The target is H/ACA ribonucleoprotein complex subunit 2, and the binder is a 72-residue minibinder.

Target sequence: MEVDTEPAAVERALLTSPLAHPLAEDKLTKKALKVVKKAAKKRHVKRGVREVVKALRKGEKGVVIIAGDISPMDVISHLPVLCEDHSVPYCFVPSKEDLGAAGRTKRPTSCVMIVPGGGQRKSEDTSDYQEGYDECRKAMAKLNAAMTV

Starting binder sequence: SDEGLSPEERRRRRRRELAKTLYDLVEKGDYEGIREQVKEYYKRLFERYLKYVKENYSEKVYEVYKKKGEAQ

The predicted pose of the binder on its target:
């Protein structure tokens, strides 16, 4: 995993919630948003807390990206616990606006779950984003393992 | 209690129990309840994250994160 430069790391720390951990570095953020955009085009994403929680509860596999500038954080503070309980990799990205745009909406979005192939009992084509998805999933899983509580 | 469990097993049990409670609170929309239930989890997570920052960034970055956590 590539770390940000010191000025960028300081800026990100100042602009996001202190509870937004793990916060993806700039390179991982760009990769994750690109994968979200491609997956969203095929409707292989869940957007918003309610859809993501339902997908996790149903045992859907994938990764979860959470906006780190959501206020109040109470809206999303349960997601890391639920993701860890279901062994679903997750990370925070700095901007809810960027997350929303990647998910094909102009409104800020609190969280997105990428569900490759469209979910359980679906096997839709993922070739457009599979490699990027696998890279992001592995990077997120590594971050999650380093910060278990 | 935790007797006979490895550290990883204790974390997993704690997480499972917390997740069960959180599912119920989320369904009810009880965000204050969620905040109370996750307090200890985030205290521990923040301590782990500070260690990660210290190992991967400069002391200047570490101090920014440390001060930010103390303000909360």
């Amino acid at each position: 995993m590539e770390v940000d430069t010191e000025p960028a790391a300081v800026e990100r720390a100042l602009l996001t919630s202190p509870l937004a951990h793990p916060l993806a570095e700039d390179k991982l953020t760009k990769k994750a948003l690109k994968v979200v955009k491609k997956a969203a085009k095929k409707r292989h994403v869940k957007r918003g807390v309610r859809e993501v929680v339902k997908a996790l509860r149903k045992g859907e596999k994938g990764v979860v990206i959470i906006a780190g500038d959501i206020s109040p954080m109470d809206v999303i503070s349960h997601l890391p616990v639920l993701c860890e309980d279901h062994s679903v990799p997750y990370c925070f990205v700095p901007s809810k606006e960027d997350l929303g745009a990647a998910g094909r909406t102009k409104r800020p979005t609190s969280c997105v779950m990428i569900v490759p192939g469209g979910g359980q009992r679906k096997s839709e084509d993922t070739s457009d984003y599979q490699e990027g998805y696998d890279e992001c999933r592995k990077a997120m899983a590594k971050l999650n393992a380093a910060m278990t509580v | 209690s935790d007797e006979g469990l490895s550290p990883e097993e204790r974390r997993r049990r704690r997480r499972r129990e917390l997740a069960k409670t959180l599912y119920d609170l989320v369904e009810k929309g009880d965000y204050e309840g969620i905040r109370e239930q996750v307090k200890e989890y985030y205290k521990r997570l923040f301590e782990r994250y500070l260690k990660y920052v210290k190992e991967n960034y400069s002391e200047k970055v570490y101090e920014v994160y440390k001060k930010k956590g103390e303000a909360q």

Every structure, contact and ranking below is a structure prediction model's view of the interface, not a laboratory measurement.

## Round 1: Arg44 to Ile and Gly69 to Tyr

Two mutations enter the starting design together. Binder Arg44, in helix 2, lies against target Val149, while binder Gly69, in helix 3, has no steady contact with the target. The double mutant is expected to be a stronger binder than the start, so both changes are carried forward. Ile44 keeps the contact with Val149, and Tyr69 now rests on target Pro18 and His21, with a hydrogen bond to His21. A likely reason is that an apolar side chain suits Val149 better than a charged one, and that an aromatic ring adds surface where glycine offers none. The round does not separate the two.

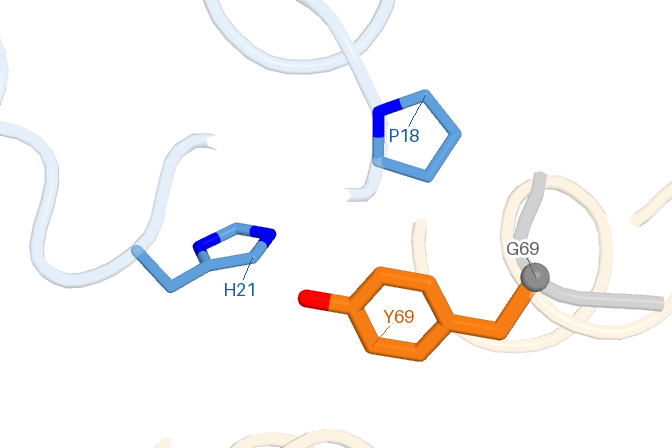
Gly69 to Tyr in close-up, with the old residue in gray, the new side chain in orange and target residues Pro18 and His21 in blue. Here and below, any dashes link polar atoms that lie close in one sampled model; the text counts only contacts that most of the models share.

## Round 2: Arg35 to His

Binder Arg35 sits early in helix 2, where it makes only marginal contact with target Asp74. With His in its place, predicted affinity is lower than for the best design so far, which keeps Arg35. His35 touches Asp74 just as marginally. The direct contacts therefore do not explain the drop, and the other shifts, at binder residues 45, 58, 60, 61 and 65, point no clear way.

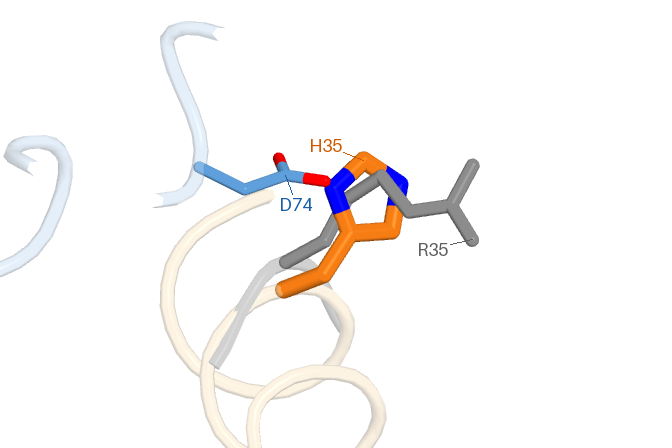
Arg35 to His in close-up, beside target residue Asp74.

## Round 3: Phe46 to Met

Binder Phe46, in helix 2, packs against target Pro18 and Leu19. Replacing it with Met leaves the predicted affinity essentially unchanged, and Phe46 stays in the best design so far. Met46 makes much lighter contact with the same two residues. Since losing most of that packing costs little, the aromatic ring is probably not contributing much here.

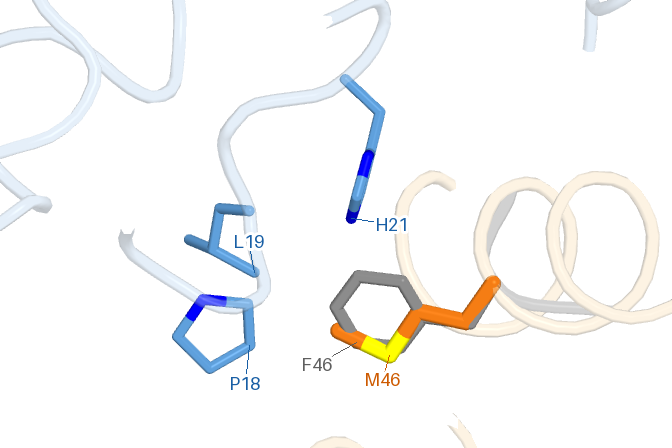
Phe46 to Met in close-up, with target residues Pro18, Leu19 and His21.

## Round 4: Leu22 to Phe

Binder Leu22, in helix 1, packs against target His78, Val81 and Leu82, in the middle of a largely apolar patch. The Phe variant scores far below the best design so far, and Leu22 is retained. The model no longer settles on a reliable placement for the binder, so there are no new contacts to interpret. One plausible reading is that the site accommodates leucine but not a bulkier aromatic ring.

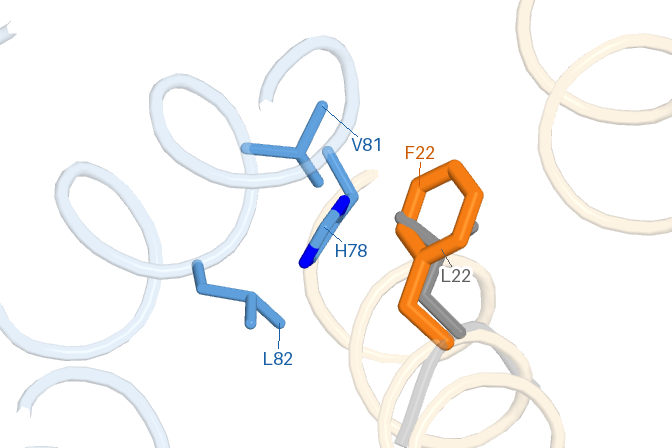
Leu22 to Phe in close-up, with target residues His78, Val81 and Leu82.

## Round 5: Leu45 to Lys

Binder Leu45, in helix 2, packs on target Val149. Changing it to Lys outperforms the best design so far in silico, and Lys45 is carried forward. The new side chain still lies against Val149, adds contact with target His21, and forms hydrogen bonds to the backbone of His21 and to Tyr90. The gain probably comes from its polar, charged end, which finds partners that leucine cannot use.

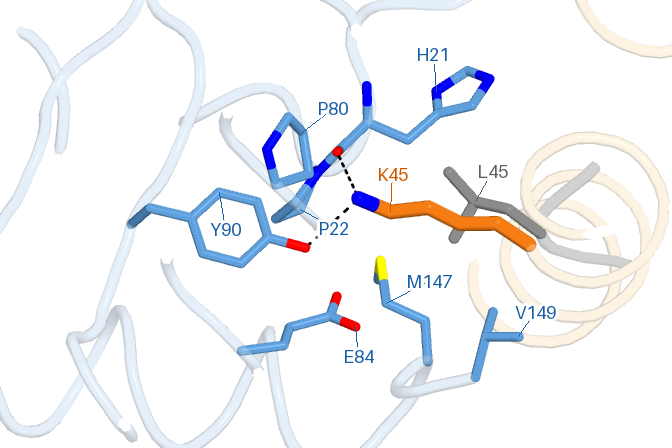
Leu45 to Lys in close-up, with target residues His21, Pro22, Pro80, Glu84, Tyr90, Met147 and Val149.

## Round 6: Lys45 to Phe and Lys68 to Glu

This round changes two binder lysines. Lys45 has the contacts just described; Lys68, in helix 3, hydrogen-bonds to the backbone of target Ala13 and Thr16 and packs on Ala13 and Pro18. The pair is expected to be a weaker binder, and both lysines stay. Phe45 packs on target His21, Met147 and Val149 but loses the hydrogen bonds, while Glu68 only grazes Ala13 and Pro18. Losing two positively charged side chains that had polar partners is the likely cause, though the share of each is unknown.

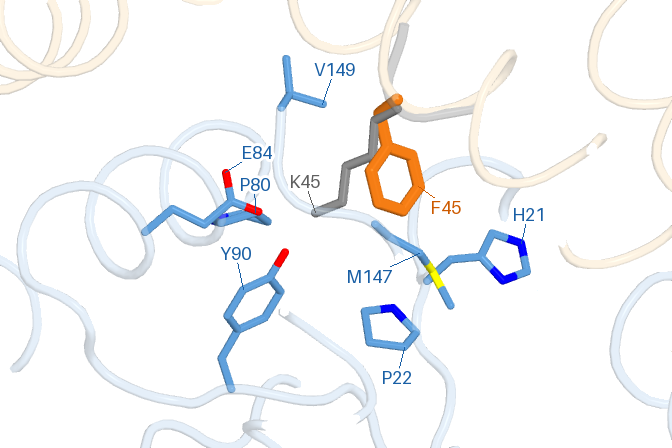
Lys45 to Phe in close-up, with target residues His21, Pro22, Pro80, Glu84, Tyr90, Met147 and Val149.

## Round 7: Val26 to Ile

Binder Val26, near the end of helix 1, packs on target His78. Adding one carbon with Ile gives a design that scores level with the best so far, which keeps Val26. Ile26 makes the same contact with His78. The two side chains are alike in character, so a neutral result is unsurprising.

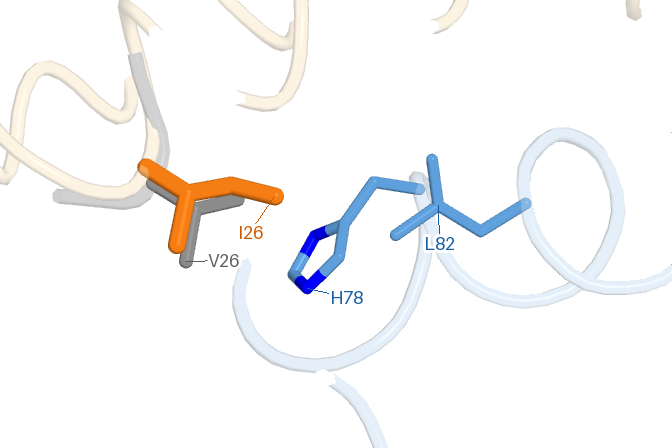
Val26 to Ile in close-up, with target residues His78 and Leu82.

## Round 8: Arg35 to Asn and Ser58 to Asn

In the current best design, binder Arg35 forms a salt bridge with target Asp74. Binder Ser58, in the loop before helix 3, hydrogen-bonds to target Glu6 and packs on it. Together the two Asn mutations make no real difference to predicted affinity, and neither is adopted. Asn35 replaces the salt bridge with a hydrogen bond to Asp74, and Asn58 keeps the hydrogen bond to Glu6. Polar contact survives at both places, which may be why little changes.

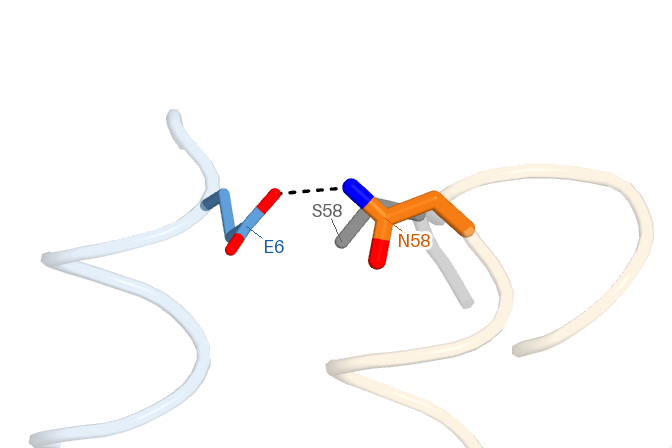
Ser58 to Asn in close-up, beside target residue Glu6.

## Round 9: Lys45 to Leu and Lys68 to Thr

The same two lysines change again, this time to Leu and Thr. Lys45 still bonds to target Tyr90 and the backbone of His21, and Lys68 to the backbone of Ala13 and Thr16. The double mutant underperforms the best design so far in silico, and the lysines remain. Leu45 packs on target Met147 and Val149 without any hydrogen bond, and Thr68, shorter and uncharged, makes only slight contact with Ala13 and Leu14. As in round 6, lost polar contacts are the likely reason, and again the two positions cannot be told apart.

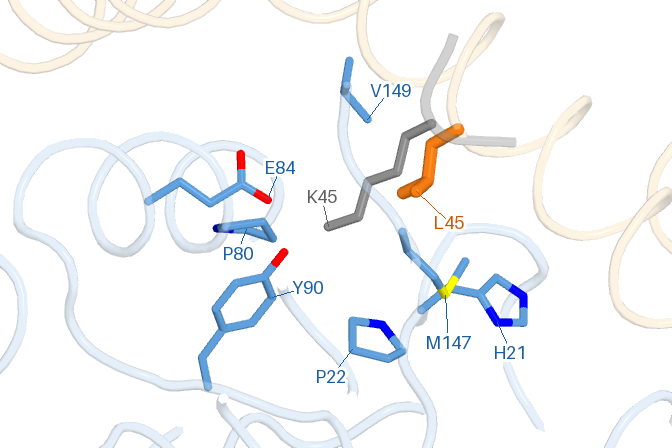
Lys45 to Leu in close-up, with target residues His21, Pro22, Pro80, Glu84, Tyr90, Met147 and Val149.

## Round 10: Arg16 to Met, Ile34 to Leu, Tyr52 to Lys and Tyr57 to Leu

Four binder positions change. Arg16, in helix 1, forms a salt bridge with target Asp85; Ile34, in helix 2, lightly touches Ser77 and His78; Tyr52, also in helix 2, packs on Leu143; and loop residue Tyr57 packs on Val3, Ala9 and Glu25, with a hydrogen bond to Glu25. Predicted affinity is much lower, and none of the four is kept. Leu34 packs on His78, but Met16 hardly meets Asp85, Lys52 only brushes Ala146, and Leu57 has no steady partner. The loss of a charge pair and two aromatic contacts may account for the drop, without showing which matters most.

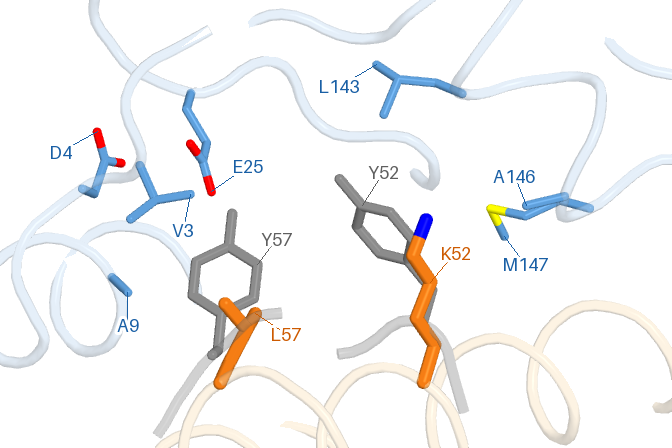
Tyr57 to Leu and Tyr52 to Lys in close-up, with target residues Val3, Asp4, Ala9, Glu25, Leu143, Ala146 and Met147.

## Round 11: Tyr42 to His

Binder Tyr42, in helix 2, packs on target Leu19 and Ser77 and hydrogen-bonds to the backbone of Ser77. The His variant is predicted to bind about as well as the best design so far, which is left as it was. His42 keeps the hydrogen bond and the contact with Leu19, and exchanges Ser77 packing for Pro80. Both residues are aromatic and can hydrogen-bond, which fits the even result.

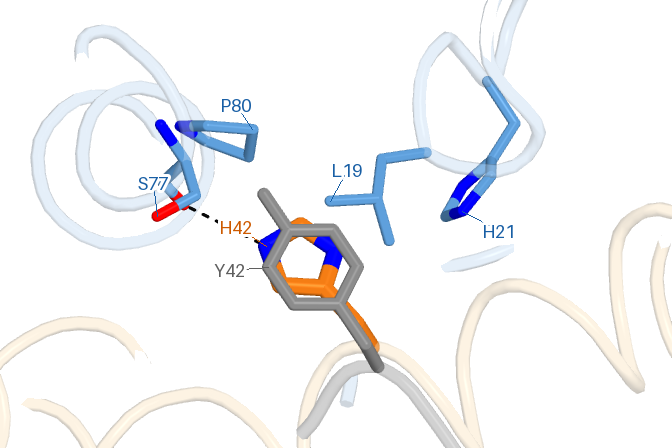
Tyr42 to His in close-up, with target residues Leu19, His21, Ser77 and Pro80.

## Round 12: Val26 to Ile, Tyr42 to His, Phe46 to Gln and Lys60 to Glu

Two mutations seen singly, Val26 to Ile and Tyr42 to His, now join two others. Binder Phe46 packs on target His21, and binder Lys60, in helix 3, packs on Glu6 and Val10. The combination scores above the best design so far, and all four changes are carried forward. Ile26 still meets His78, and His42 keeps its bond to the Ser77 backbone. Gln46 gains a hydrogen bond to the backbone of Pro18, whereas Glu60 places a like charge close to Glu6. Because the first two were neutral alone, the gain may lie with Gln46, Glu60 or the combination; the round cannot say which.

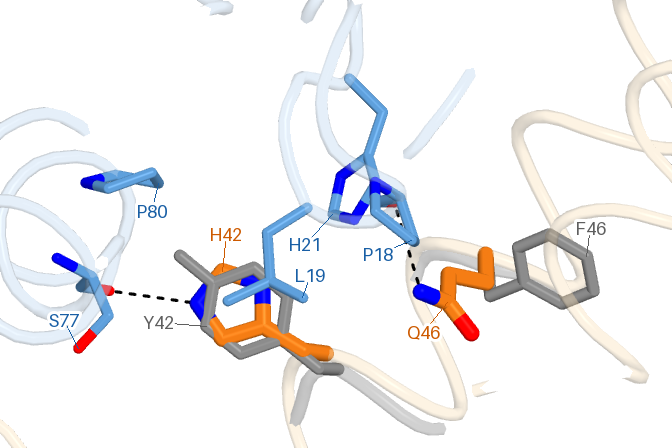
Tyr42 to His and Phe46 to Gln in close-up, with target residues Pro18, Leu19, His21, Ser77 and Pro80.

## Round 13: Lys68 to Ala

Here Lys68 changes alone. Its side chain hydrogen-bonds to the backbone of target Ala13 and Thr16 and to the Thr16 side chain, and packs on Pro18. With Ala, the design is expected to be a weaker binder, so Lys68 stays. Ala68 retains only faint contact with Ala13 and Pro18. Alanine cannot replace the lost hydrogen bonds, the probable reason for the decline.

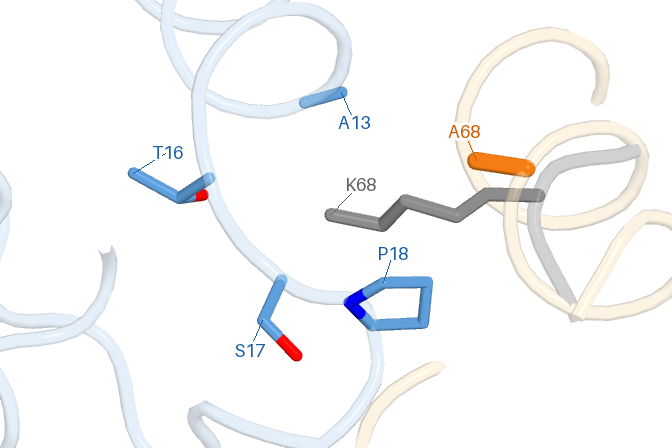
Lys68 to Ala in close-up, with target residues Ala13, Thr16, Ser17 and Pro18.

## Round 14: Ala19 to Leu and Val64 to Ile

Binder Ala19, in helix 1, packs on target Asp85, and binder Val64, in helix 3, packs on Ala13 and Leu14. Enlarging both gives a design that falls far below the best so far in silico, and neither change is kept. Leu19 still meets Asp85, and Ile64 even adds Val10. Nearby, however, binder Arg16 loses its salt bridge with Asp85, and Arg11 and Arg15 lose packing. Extra bulk at position 19 may disturb these arginines, but the pairing leaves that unproven.

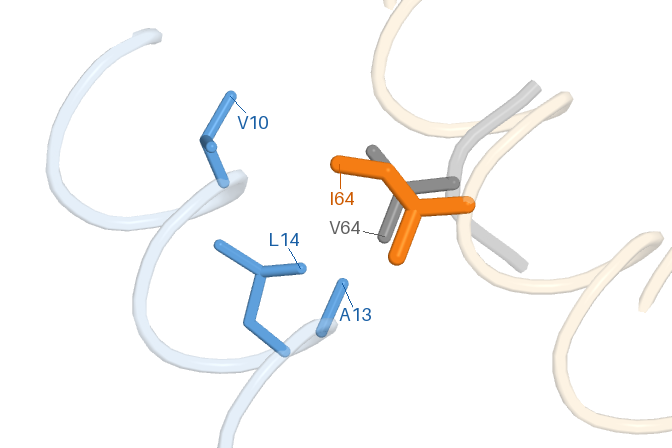
Val64 to Ile in close-up, with target residues Val10, Ala13 and Leu14.

## Round 15: Arg35 to Pro

Binder Arg35 now makes only slight contact with target Asp74. Pro in its place leaves predicted affinity about where it was, and Arg35 is retained. Pro35 packs on Asp74. Little seems to depend on the arginine's charge here, perhaps because its contact is already weak.

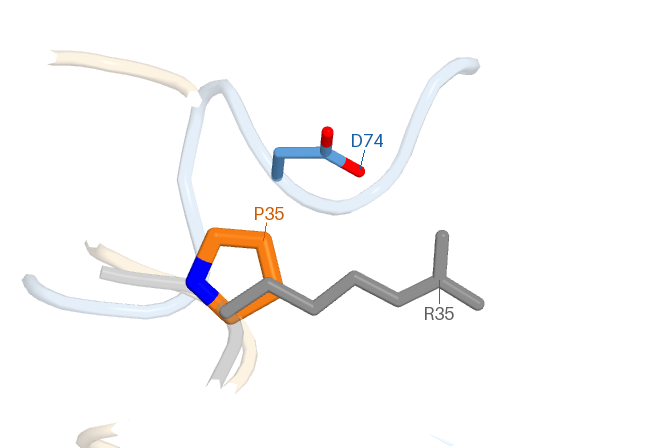
Arg35 to Pro in close-up, beside target residue Asp74.

## Round 16: Arg11 to Phe, Leu18 to Phe, Ile44 to Tyr and Tyr65 to Arg

Four more binder residues change. Arg11 packs on target Thr148 and Val149, Leu18 on Val81, Ile44 on Val149, and Tyr65 on Ala13. Predicted affinity is lower, and the best design so far stands. The binder shifts on the target: Phe11 keeps only Thr148, Phe18 makes weak contact with Val81, and Tyr44 has no steady contact. Arg65 gains a salt bridge with target Glu11. That new charge pair apparently does not offset the apolar contacts lost elsewhere, though no single mutation can be blamed.

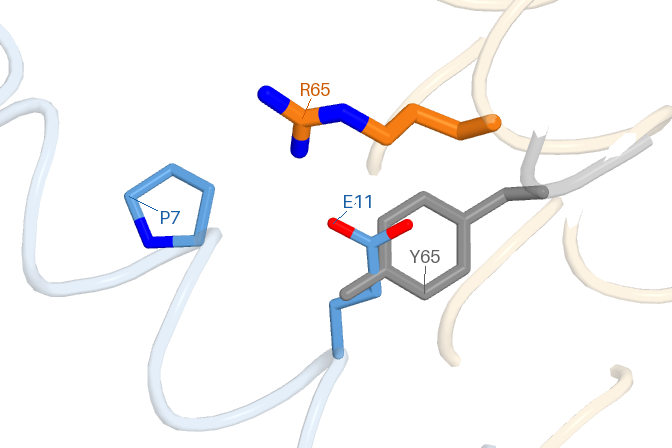
Tyr65 to Arg in close-up, with the old binder laid onto the new pose and target residues Pro7 and Glu11 shown.

## The best design and what this target wants

The best design overall is the one from round 12, predicted to bind far better than the start. It carries Ile26, His42, Ile44, Lys45, Gln46, Glu60 and Tyr69.

Final binder sequence: SDEGLSPEERRRRRRRELAKTLYDLIEKGDYEGIREQVKEYHKIKQERYLKYVKENYSEEVYEVYKKKYEAQ

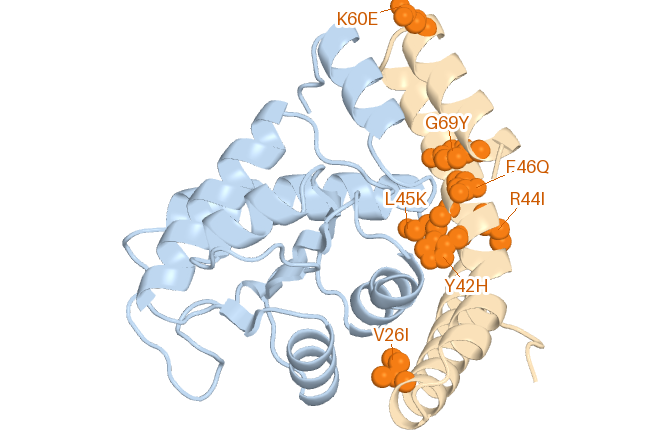
The whole final complex, with the target in pale blue, the binder in pale orange, and the side chains that differ from the start as orange spheres.

The predictions favor a binder whose helix 1 sets compact apolar side chains against target His78, Val81 and Leu82. Leu22 is the clearest case, since Phe there is strongly disfavored. Lysine is favored at position 45, where it outscored leucine directly and reaches polar partners around His21 and Tyr90. It is also favored at 68, where alanine alone lowers the prediction and lysine bonds to the Ala13–Thr16 stretch. Positions 26 and 42 accept close relatives, and position 35 tolerates Pro, though His scored worse there.

Other lessons are less certain because the mutations came together. Ile44 with Tyr69 looks favorable beside Val149 and Pro18, as does Gln46 near Pro18 within its group of four. Arg16 opposite Asp85, and Tyr52 and Tyr57 against their apolar neighbors, are prudent to keep. What to avoid, on these predictions, is a bulky ring at 22, loss of the lysines at 45 and 68, and, more tentatively, added bulk at 19.